The target was a CGNR zinc finger domain-containing protein from Actinomycetes, possibly a single domain of a larger chain. Its site combined a helical face, rich in charged and polar side chains, with a neighbouring loop offering hydrophobic surface. The binder was a nanobody, numbered here sequentially along its chain. All structures and effects on binding were computational predictions, not measurements.

Target sequence: MVVRSAAPGRLELVRSFLNTWRLPHDTRVPEDRLPDLVANPWEWRKVLPGVPHGHRRELDELTELRTALRHTLGIQAPYELRDWLDRHPVLVTIGEEQPIEHRPRDPGAAAALLALVVDGVAQRRWARLKACPDCKHVFYDHSRNGTRTWCGMYANQPGGRACGSIAKVRAYRERKRDQPSTADS

Starting nanobody: QVQLVESGGGLVQAGGSLTLSCVASGRTLSSYAVGWFRQAPGKEREFVAAIIWFYGITNYADSVKGRFTISRDDAKNTVYLQMNSLKPEETAVYYCAALRSQRFPNKAEEYDYWGQGTQVTVSS

In silico complex, binder last:
């Protein structure tokens, strides 16, 4: 069975942006694509189609935005994003297919991404965008009650395990390694 | 921009334990990798451990795995290095270092900010 991780509609662009950082479970060596993406407009368009290309001078801001957004994952009303919205205001417009649409006031990648985030919050979808506790993969929770906590990222590979199983094995090994010694006092 | 101050060094007997602290000021470390390096007399600085602050992901030199633990405290803007089962060859000046990165730079020359160091002496 394939576990679905994609977010609905244009919120998928936000999920793709958040997953420009990843932690492969086998190596546990962090990988960050964002520096390469700001240097390469072609690769940017493949990962973030329709988001204005983020330039090299914006790399620090985009990295900070990624961590700020990740800090709010799973939250229904991410109030801490107010300071970001002060810097990158979002306009409310009347839409053709929906009564309310959101668009950035200003050009640029951060402004465009924040408008997408605001739209996701307004549609009550932000709370379902979550990071796996073990591999930090950002997934959309499609479960009936919004209660999924682990991604299925590695379960579909040959010899793979779901992240919940991997995390349990790791926690067990760490508890055995870290058992206290009363002789050290 | 980022100032790092180490503390907690000292003299300890082989097999003993010691905790080093590194207090950062000037900026929060949420976008930083923070690491510990050490330098014995006449040797080059060598990597000991690092943490990617936001994600809490850690990396250790093979020689210290299972004995050393790096951790951080967001409220105190502080990184810790808990060192257990210390060996005499681990006598060195220990340095805290930081770089704006979401990856592990394991080479000393990649780090932009350095503390002044704290001496650890492990008696045989």
């Amino acid at each position: 069975m394939v576990v679905r991780s994609a977010a609905p509609g244009r919120l998928e662009l936000v999920r793709s942006f958040l997953n420009t950082w990843r932690l492969p479970h086998d190596t546990r060596v962090p990988e960050d694509r964002l520096p390469d993406l700001v240097a390469n407009p072609w690769e940017w368009r493949k990962v973030l189609p329709g988001v204005p290309h983020g330039h090299r001078r914006e790399l620090d801001e985009l990295t900070e935005l990624r961590t700020a957004l990740r800090h709010t994952l799973g939250i229904q009303a991410p109030y801490e994003l107010r300071d970001w919205l002060d810097r990158h205001p979002v306009l409310v417009t009347i839409g053709e297919e929906q009564p309310i649409e959101h668009r950035p006031r200003d050009p640029g990648a951060a402004a465009a991404l924040l408008a997408l985030v605001v739209d996701g919050v307004a549609q009550r979808r932000w709370a379902r965008l979550k990071a796996c506790p073990d591999c930090k993969h950002v997934f959309y929770d499609h479960s009936r009650n919004g209660t999924r906590t682990w991604c299925g990222m590695y379960a579909n590979q040959p010899g793979g395990r779901a992240c919940g199983s991997i995390a349990k094995v790791r926690a067990y090994r760490e508890r055995k390694r870290d058992q206290p010694s009363t002789a050290d006092s | 921009q980022v100032q790092l101050v180490e503390s907690g060094g000292g003299l300890v007997q082989a097999g003993g334990s010691l905790t080093l602290s590194c207090v950062a000021s000037g900026r929060t470390l949420s976008s930083y990798a923070v690491g510990w390096f050490r330098q014995a007399p006449g040797k080059e600085r060598e990597f000991v451990a690092a943490i990617i602050w936001f994600y809490g992901i850690t990396n250790y030199a093979d020689s210290v795995k299972g004995r050393f633990t790096i951790s951080r405290d967001d409220a105190k803007n502080t990184v810790y290095l808990q060192m257990n089962s210390l060996k005499p060859e681990e006598t060195a000046v220990y340095y805290c270092a930081a770089l704006r990165s979401q990856r592990f730079p394991n080479k000393a020359e990649e780090y932009d900010y350095w503390g002044q160091g704290t001496q650890v002496t492990v008696s045989s």

At the outset, the binder's CDR2 laid F54, Y55 and I57 across target residues W21, L23, P30, T67, R70 and H71. Its R27 and R100 paired with the target's E64, while Q102, R103 and F104 met the target loop around W21, P30 and D32.

## Trial 1: I52M and R103D

All told, the I52M/R103D variant was predicted to bind far more weakly than the starting design, which was retained. In CDR2, I52 had grazed the target's P30; in CDR3, R103 had hydrogen-bonded to the backbone of target D32. The variant found no reliable pose. An aspartate beside D32 may have been repelled, but the substitutions were not separated.

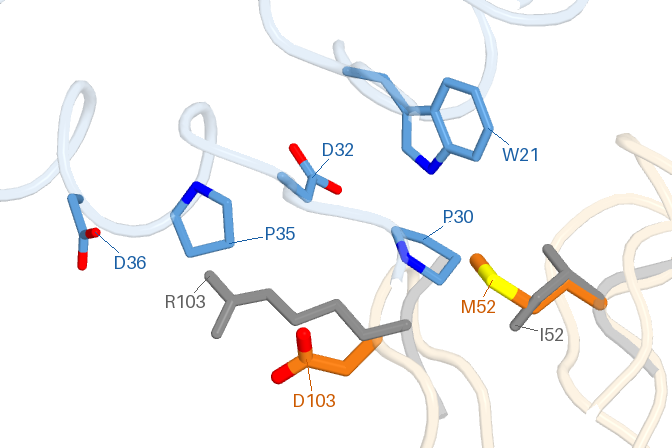
R103D and I52M laid onto the earlier pose near target P30, D32 and D36, with old side chains gray, new ones orange and target residues blue. Each close-up shows one of several predicted models, with close polar atoms joined by dashes; some don't hold up in repeat predictions, and the text doesn't count them.

## Trial 2: S30R and A33L

S30R with A33L, both in CDR1, yielded a binder predicted to grip more firmly, and it became the best design so far. S30 had made no lasting contact, whereas R30 lay against the target's H71 and formed a salt bridge with E80. Position 33 stayed out of contact, and the binder's I57 gained target W21. Arginine's reach and charge offered a plausible explanation, though L33 may have contributed indirectly.

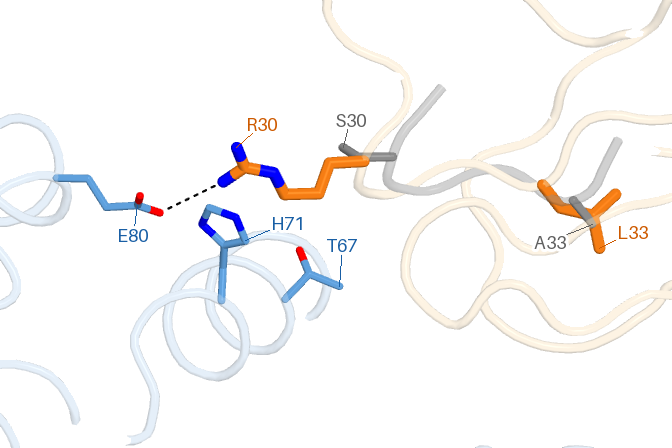
S30R and A33L with target T67, H71 and E80.

## Trial 3: S31R, F54L and R103K

Introducing S31R, F54L and R103K brought a steep predicted decline in binding. The binder's S31 had hydrogen-bonded to target T67, F54 had covered T67, R70 and H71, and R103 had held D32. With all three loops altered, no dependable pose emerged, and no single substitution could be blamed.

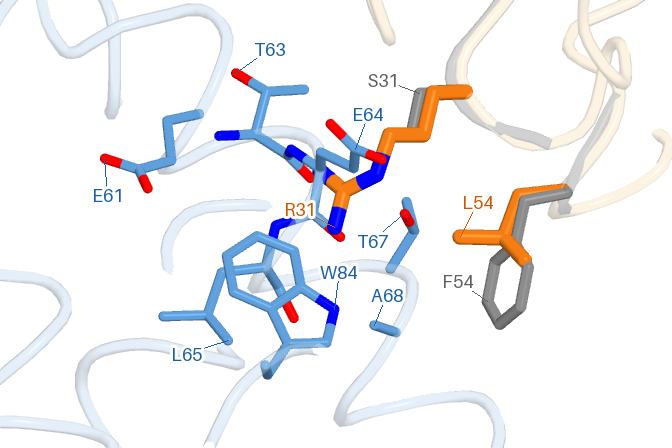
F54L and S31R laid onto the earlier pose near target E64, T67 and A68.

## Trial 4: S31T and Y55D

For S31T with Y55D, the model indicated severely impaired binding. Threonine preserved the hydroxyl that S31 had offered target T67. Aspartate, however, removed a CDR2 ring that had rested against target W21 and R70 and hydrogen-bonded to the latter. This seemed the harsher change, although the complex was too uncertain to read.

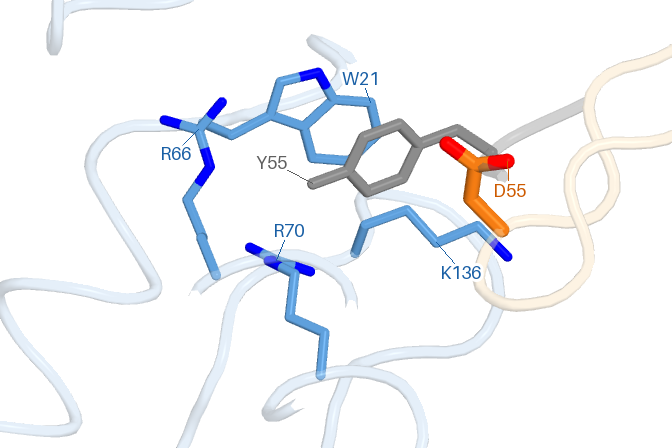
Y55D with target W21, R66, R70 and K136.

## Trial 5: I52A

The I52A variant was predicted to bind much more weakly. I52 had leaned on the target's P30, and with alanine the binder could not be placed reliably. A methyl group was probably too small to fill that space or support the surrounding loop.

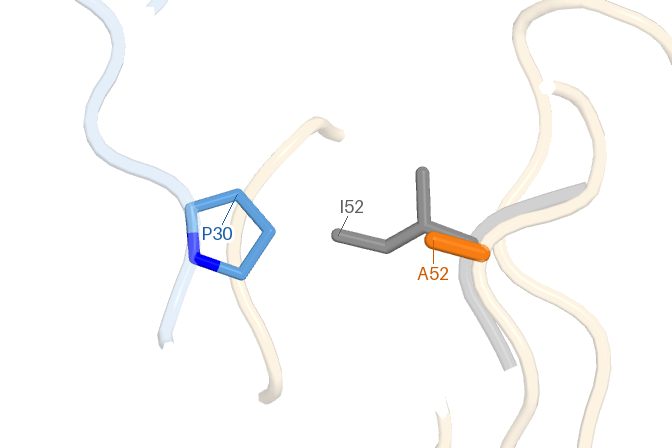
I52A beside target P30.

## Trial 6: Y55D

Y55D alone yielded a binder expected to grip far less firmly, again without a credible pose. Loss of this tyrosine was therefore sufficient for a large setback. A carboxylate might have paired with the target's R70, but presumably could not replace a ring spanning R70 and W21.

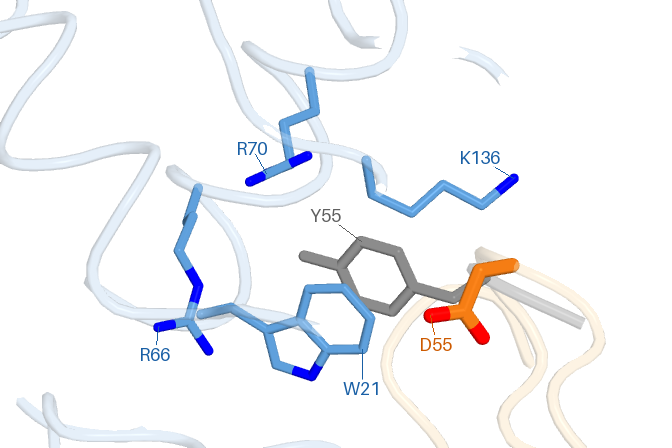
Y55D laid onto the earlier pose near target W21, R70 and K136.

## Trial 7: I52L, P105R and N106S

Introducing I52L, P105R and N106S improved predicted binding, and all three were carried forward. L52 met the target's P30 as isoleucine had, while CDR3 positions 105 and 106 made no persistent contact before or after. The binder's I57 lost target W21, and R103 no longer lay against D32, though it kept the backbone hydrogen bond. These contacts did not explain the gain.

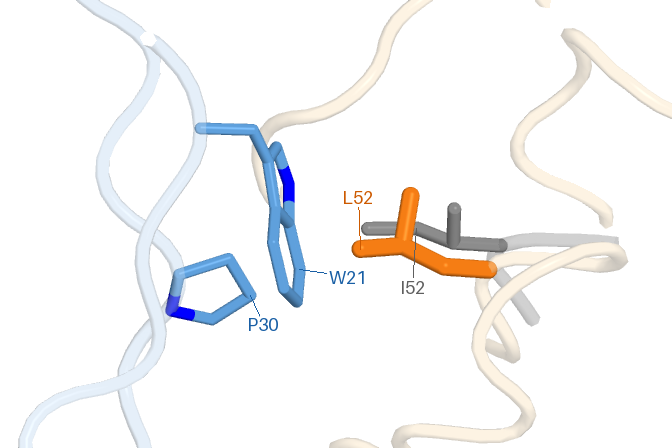
I52L with target W21 and P30.

## Trial 8: Y55D and R103T

The model indicated impaired binding for Y55D with R103T, and the pair was discarded. D55 touched target W21 and K136 but not R70, and the binder's F54 lost T67. T103 traded arginine's backbone hydrogen bond for contact with target P30, E31 and D32, while the binder's Q102 gained a hydrogen bond to R66. The decline was milder than with Y55D alone, but either T103 or the newly inherited substitutions could have softened it.

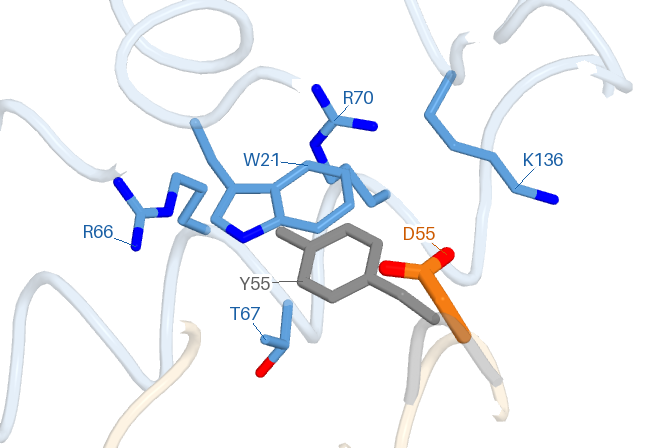
Y55D with target W21, R70 and K136.

## Trial 9: L52Y and Q102P

Overall, the L52Y/Q102P variant was predicted to bind far more weakly. L52 had touched target P30, and Q102, in CDR3, had made a backbone hydrogen bond with W21 while contacting D32 and T63. No trustworthy pose remained. Tyrosine may have crowded P30, or proline, which restricts the backbone and lacks an amide hydrogen, may have disrupted CDR3.

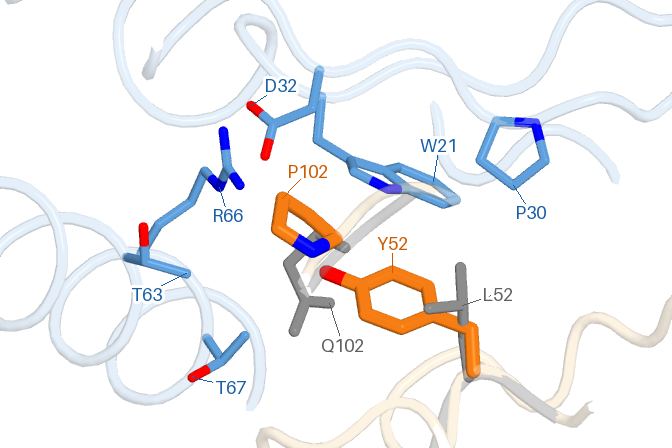
Q102P and L52Y laid onto the earlier pose near target W21, P30 and D32.

## Trial 10: F54L, Y55K and R103E

F54L, Y55K and R103E yielded a binder with a much looser predicted grip and no settled pose. The rings that had covered target W21, T67, R70 and H71 were gone. Lysine near R70 and glutamate near D32 may also have introduced like-charge repulsion.

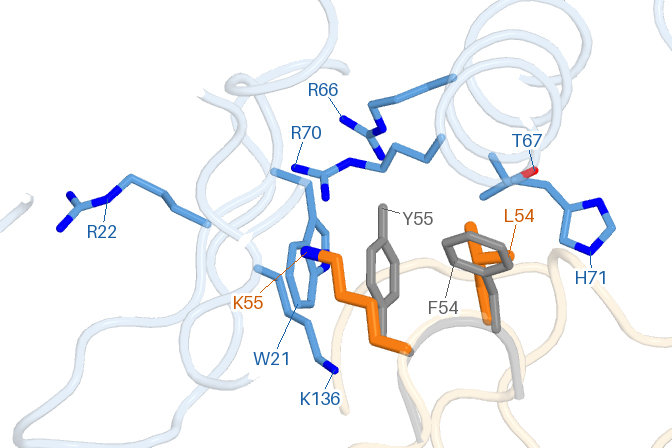
Y55K and F54L laid onto the earlier pose near target W21, T67, R70 and H71.

## Trial 11: F54T

Introducing F54T caused a large drop in predicted binding. Threonine kept target T67 but lost R70 and H71, and the binder's R100 lost its salt bridge with D60. Renewed contacts from I57 to target W21 and R103 to D32 did not compensate. Phenylalanine's broad face seemed necessary to span this stretch of helix.

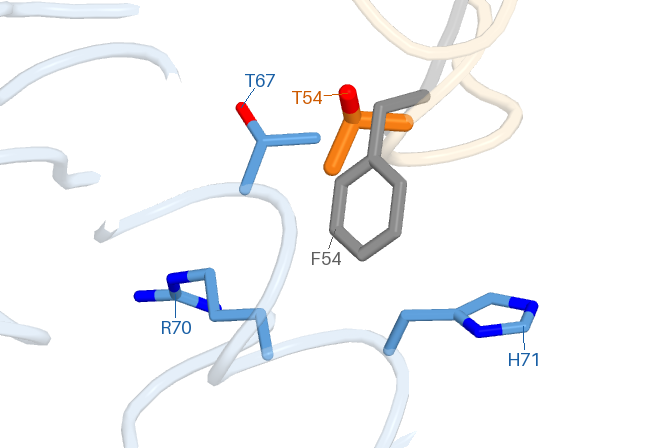
F54T with target T67, R70 and H71.

## Trial 12: R100H

For R100H, in CDR3, the model indicated improved binding, giving a new best design so far. R100 had formed salt bridges with target D60 and E64. H100 hydrogen-bonded to both and nestled against them and T63. The binder's S31 also gained a hydrogen bond to E64, and R103 reached P35. A compact polar ring apparently fitted this acidic patch better than a long, flexible cation.

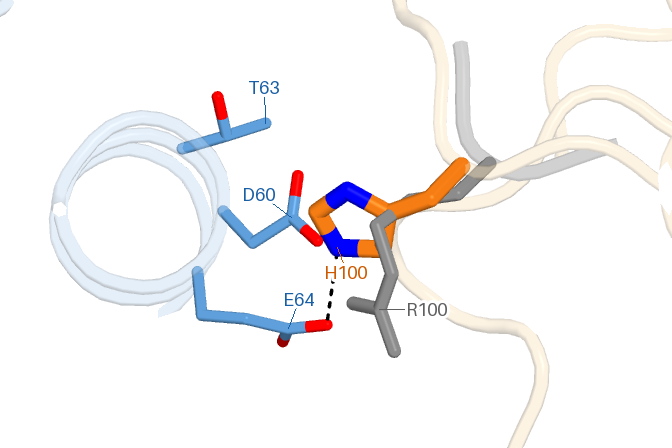
R100H with target D60, T63 and E64.

## Trial 13: L52H, I57V and Q102P

All told, the L52H/I57V/Q102P variant was expected to bind much more weakly, and its position was unresolved. In CDR2, L52 had met target P30, and I57 both L23 and P30; Q102 had engaged W21 and D32. Added polarity, shorter reach or proline's backbone constraint could each have been responsible.

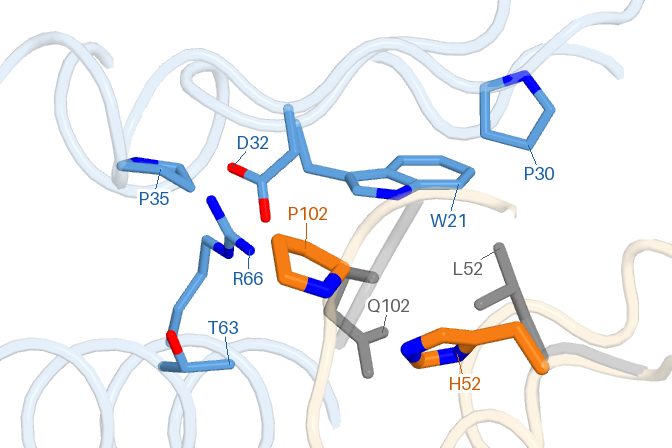
Q102P and L52H laid onto the earlier pose near target W21, P30 and D32.

## Trial 14: Y55N

Y55N yielded a binder predicted to grip far less firmly. Asparagine only brushed target W21 and lost R70. The pose shifted, with the binder's F54 leaving R70 and H71, and I57 leaving P30. Because asparagine is neutral, the result suggested that tyrosine's ring mattered in itself, perhaps by seating all of CDR2.

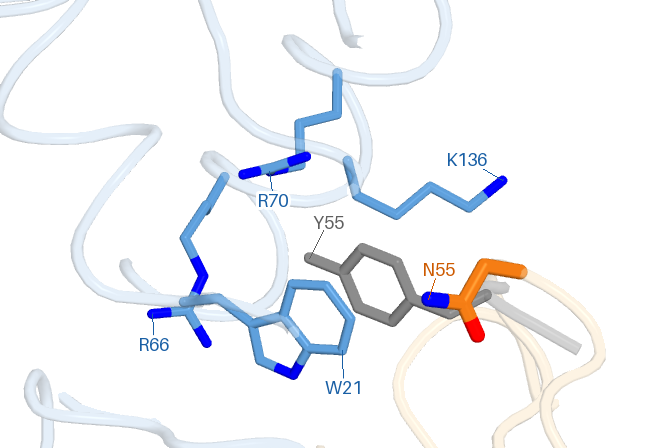
Y55N with target W21, R66 and R70.

## Trial 15: Y55R

Introducing Y55R sharply reduced predicted binding. The tyrosine's contacts with target W21 and R70 gave way to an indeterminate pose. Length and a flat guanidinium group were apparently no substitute for the aromatic ring, especially beside another arginine.

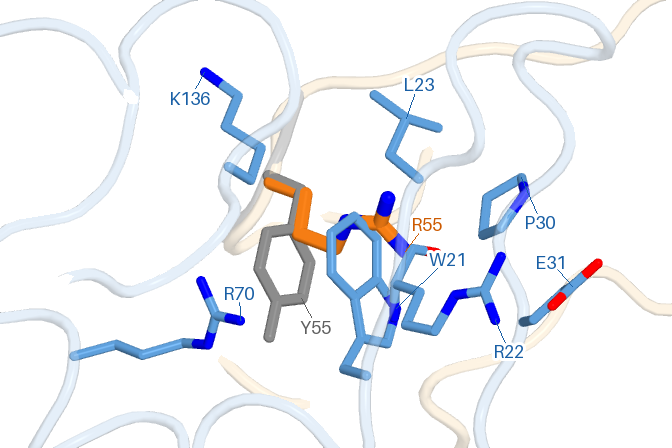
Y55R laid onto the earlier pose near target W21, R70 and K136.

## Trial 16: L52Y, I57F and Q102Y

The model indicated greatly impaired binding for L52Y, I57F and Q102Y. The original side chains had fitted against target W21, L23, P30 and D32, and the variant had no convincing pose. Three added rings may have overcrowded this loop, though their individual effects were unknown.

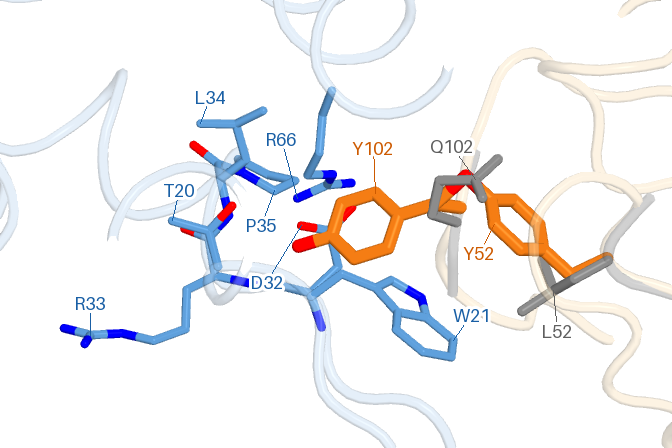
Q102Y and L52Y laid onto the earlier pose near target W21, D32 and P35.

## What the predictions favored

The best design overall came from trial 12 and carried S30R, A33L, I52L, R100H, P105R and N106S. Its interface was confidently modelled, and its predicted binding far exceeded that of the start.

Final nanobody: QVQLVESGGGLVQAGGSLTLSCVASGRTLRSYLVGWFRQAPGKEREFVAAILWFYGITNYADSVKGRFTISRDDAKNTVYLQMNSLKPEETAVYYCAALHSQRFRSKAEEYDYWGQGTQVTVSS

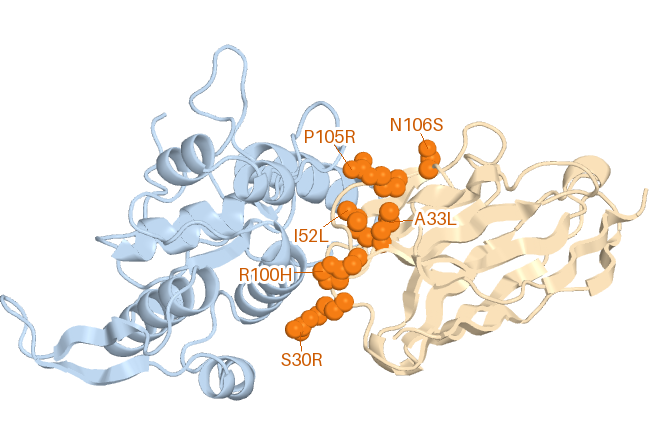
The final complex, with the target pale blue, the binder pale orange and side chains differing from the start as orange spheres.

The predictions favored an aromatic centre in CDR2, with F54 over the target's T67, R70 and H71, and Y55 between W21 and R70. Beside it, medium-sized aliphatic residues at binder positions 52 and 57 covered the target's P30 and L23, with F104 also against P30.

Polar partners surrounded this centre. Histidine was preferred to arginine at binder position 100, facing D60 and E64. The binder's R30 reached E80, S31 hydrogen-bonded to E64 and T67, Q102 held W21, and R103 bonded to the D32 backbone and paired with D36, although none of these was tested alone.

The clearest changes to avoid were shrinking position 52 to alanine, replacing F54 with threonine, and exchanging Y55 for a charged or small polar residue. Rings at 52, proline at 102 and acids at 103 were also disfavored, but only in combination with other substitutions.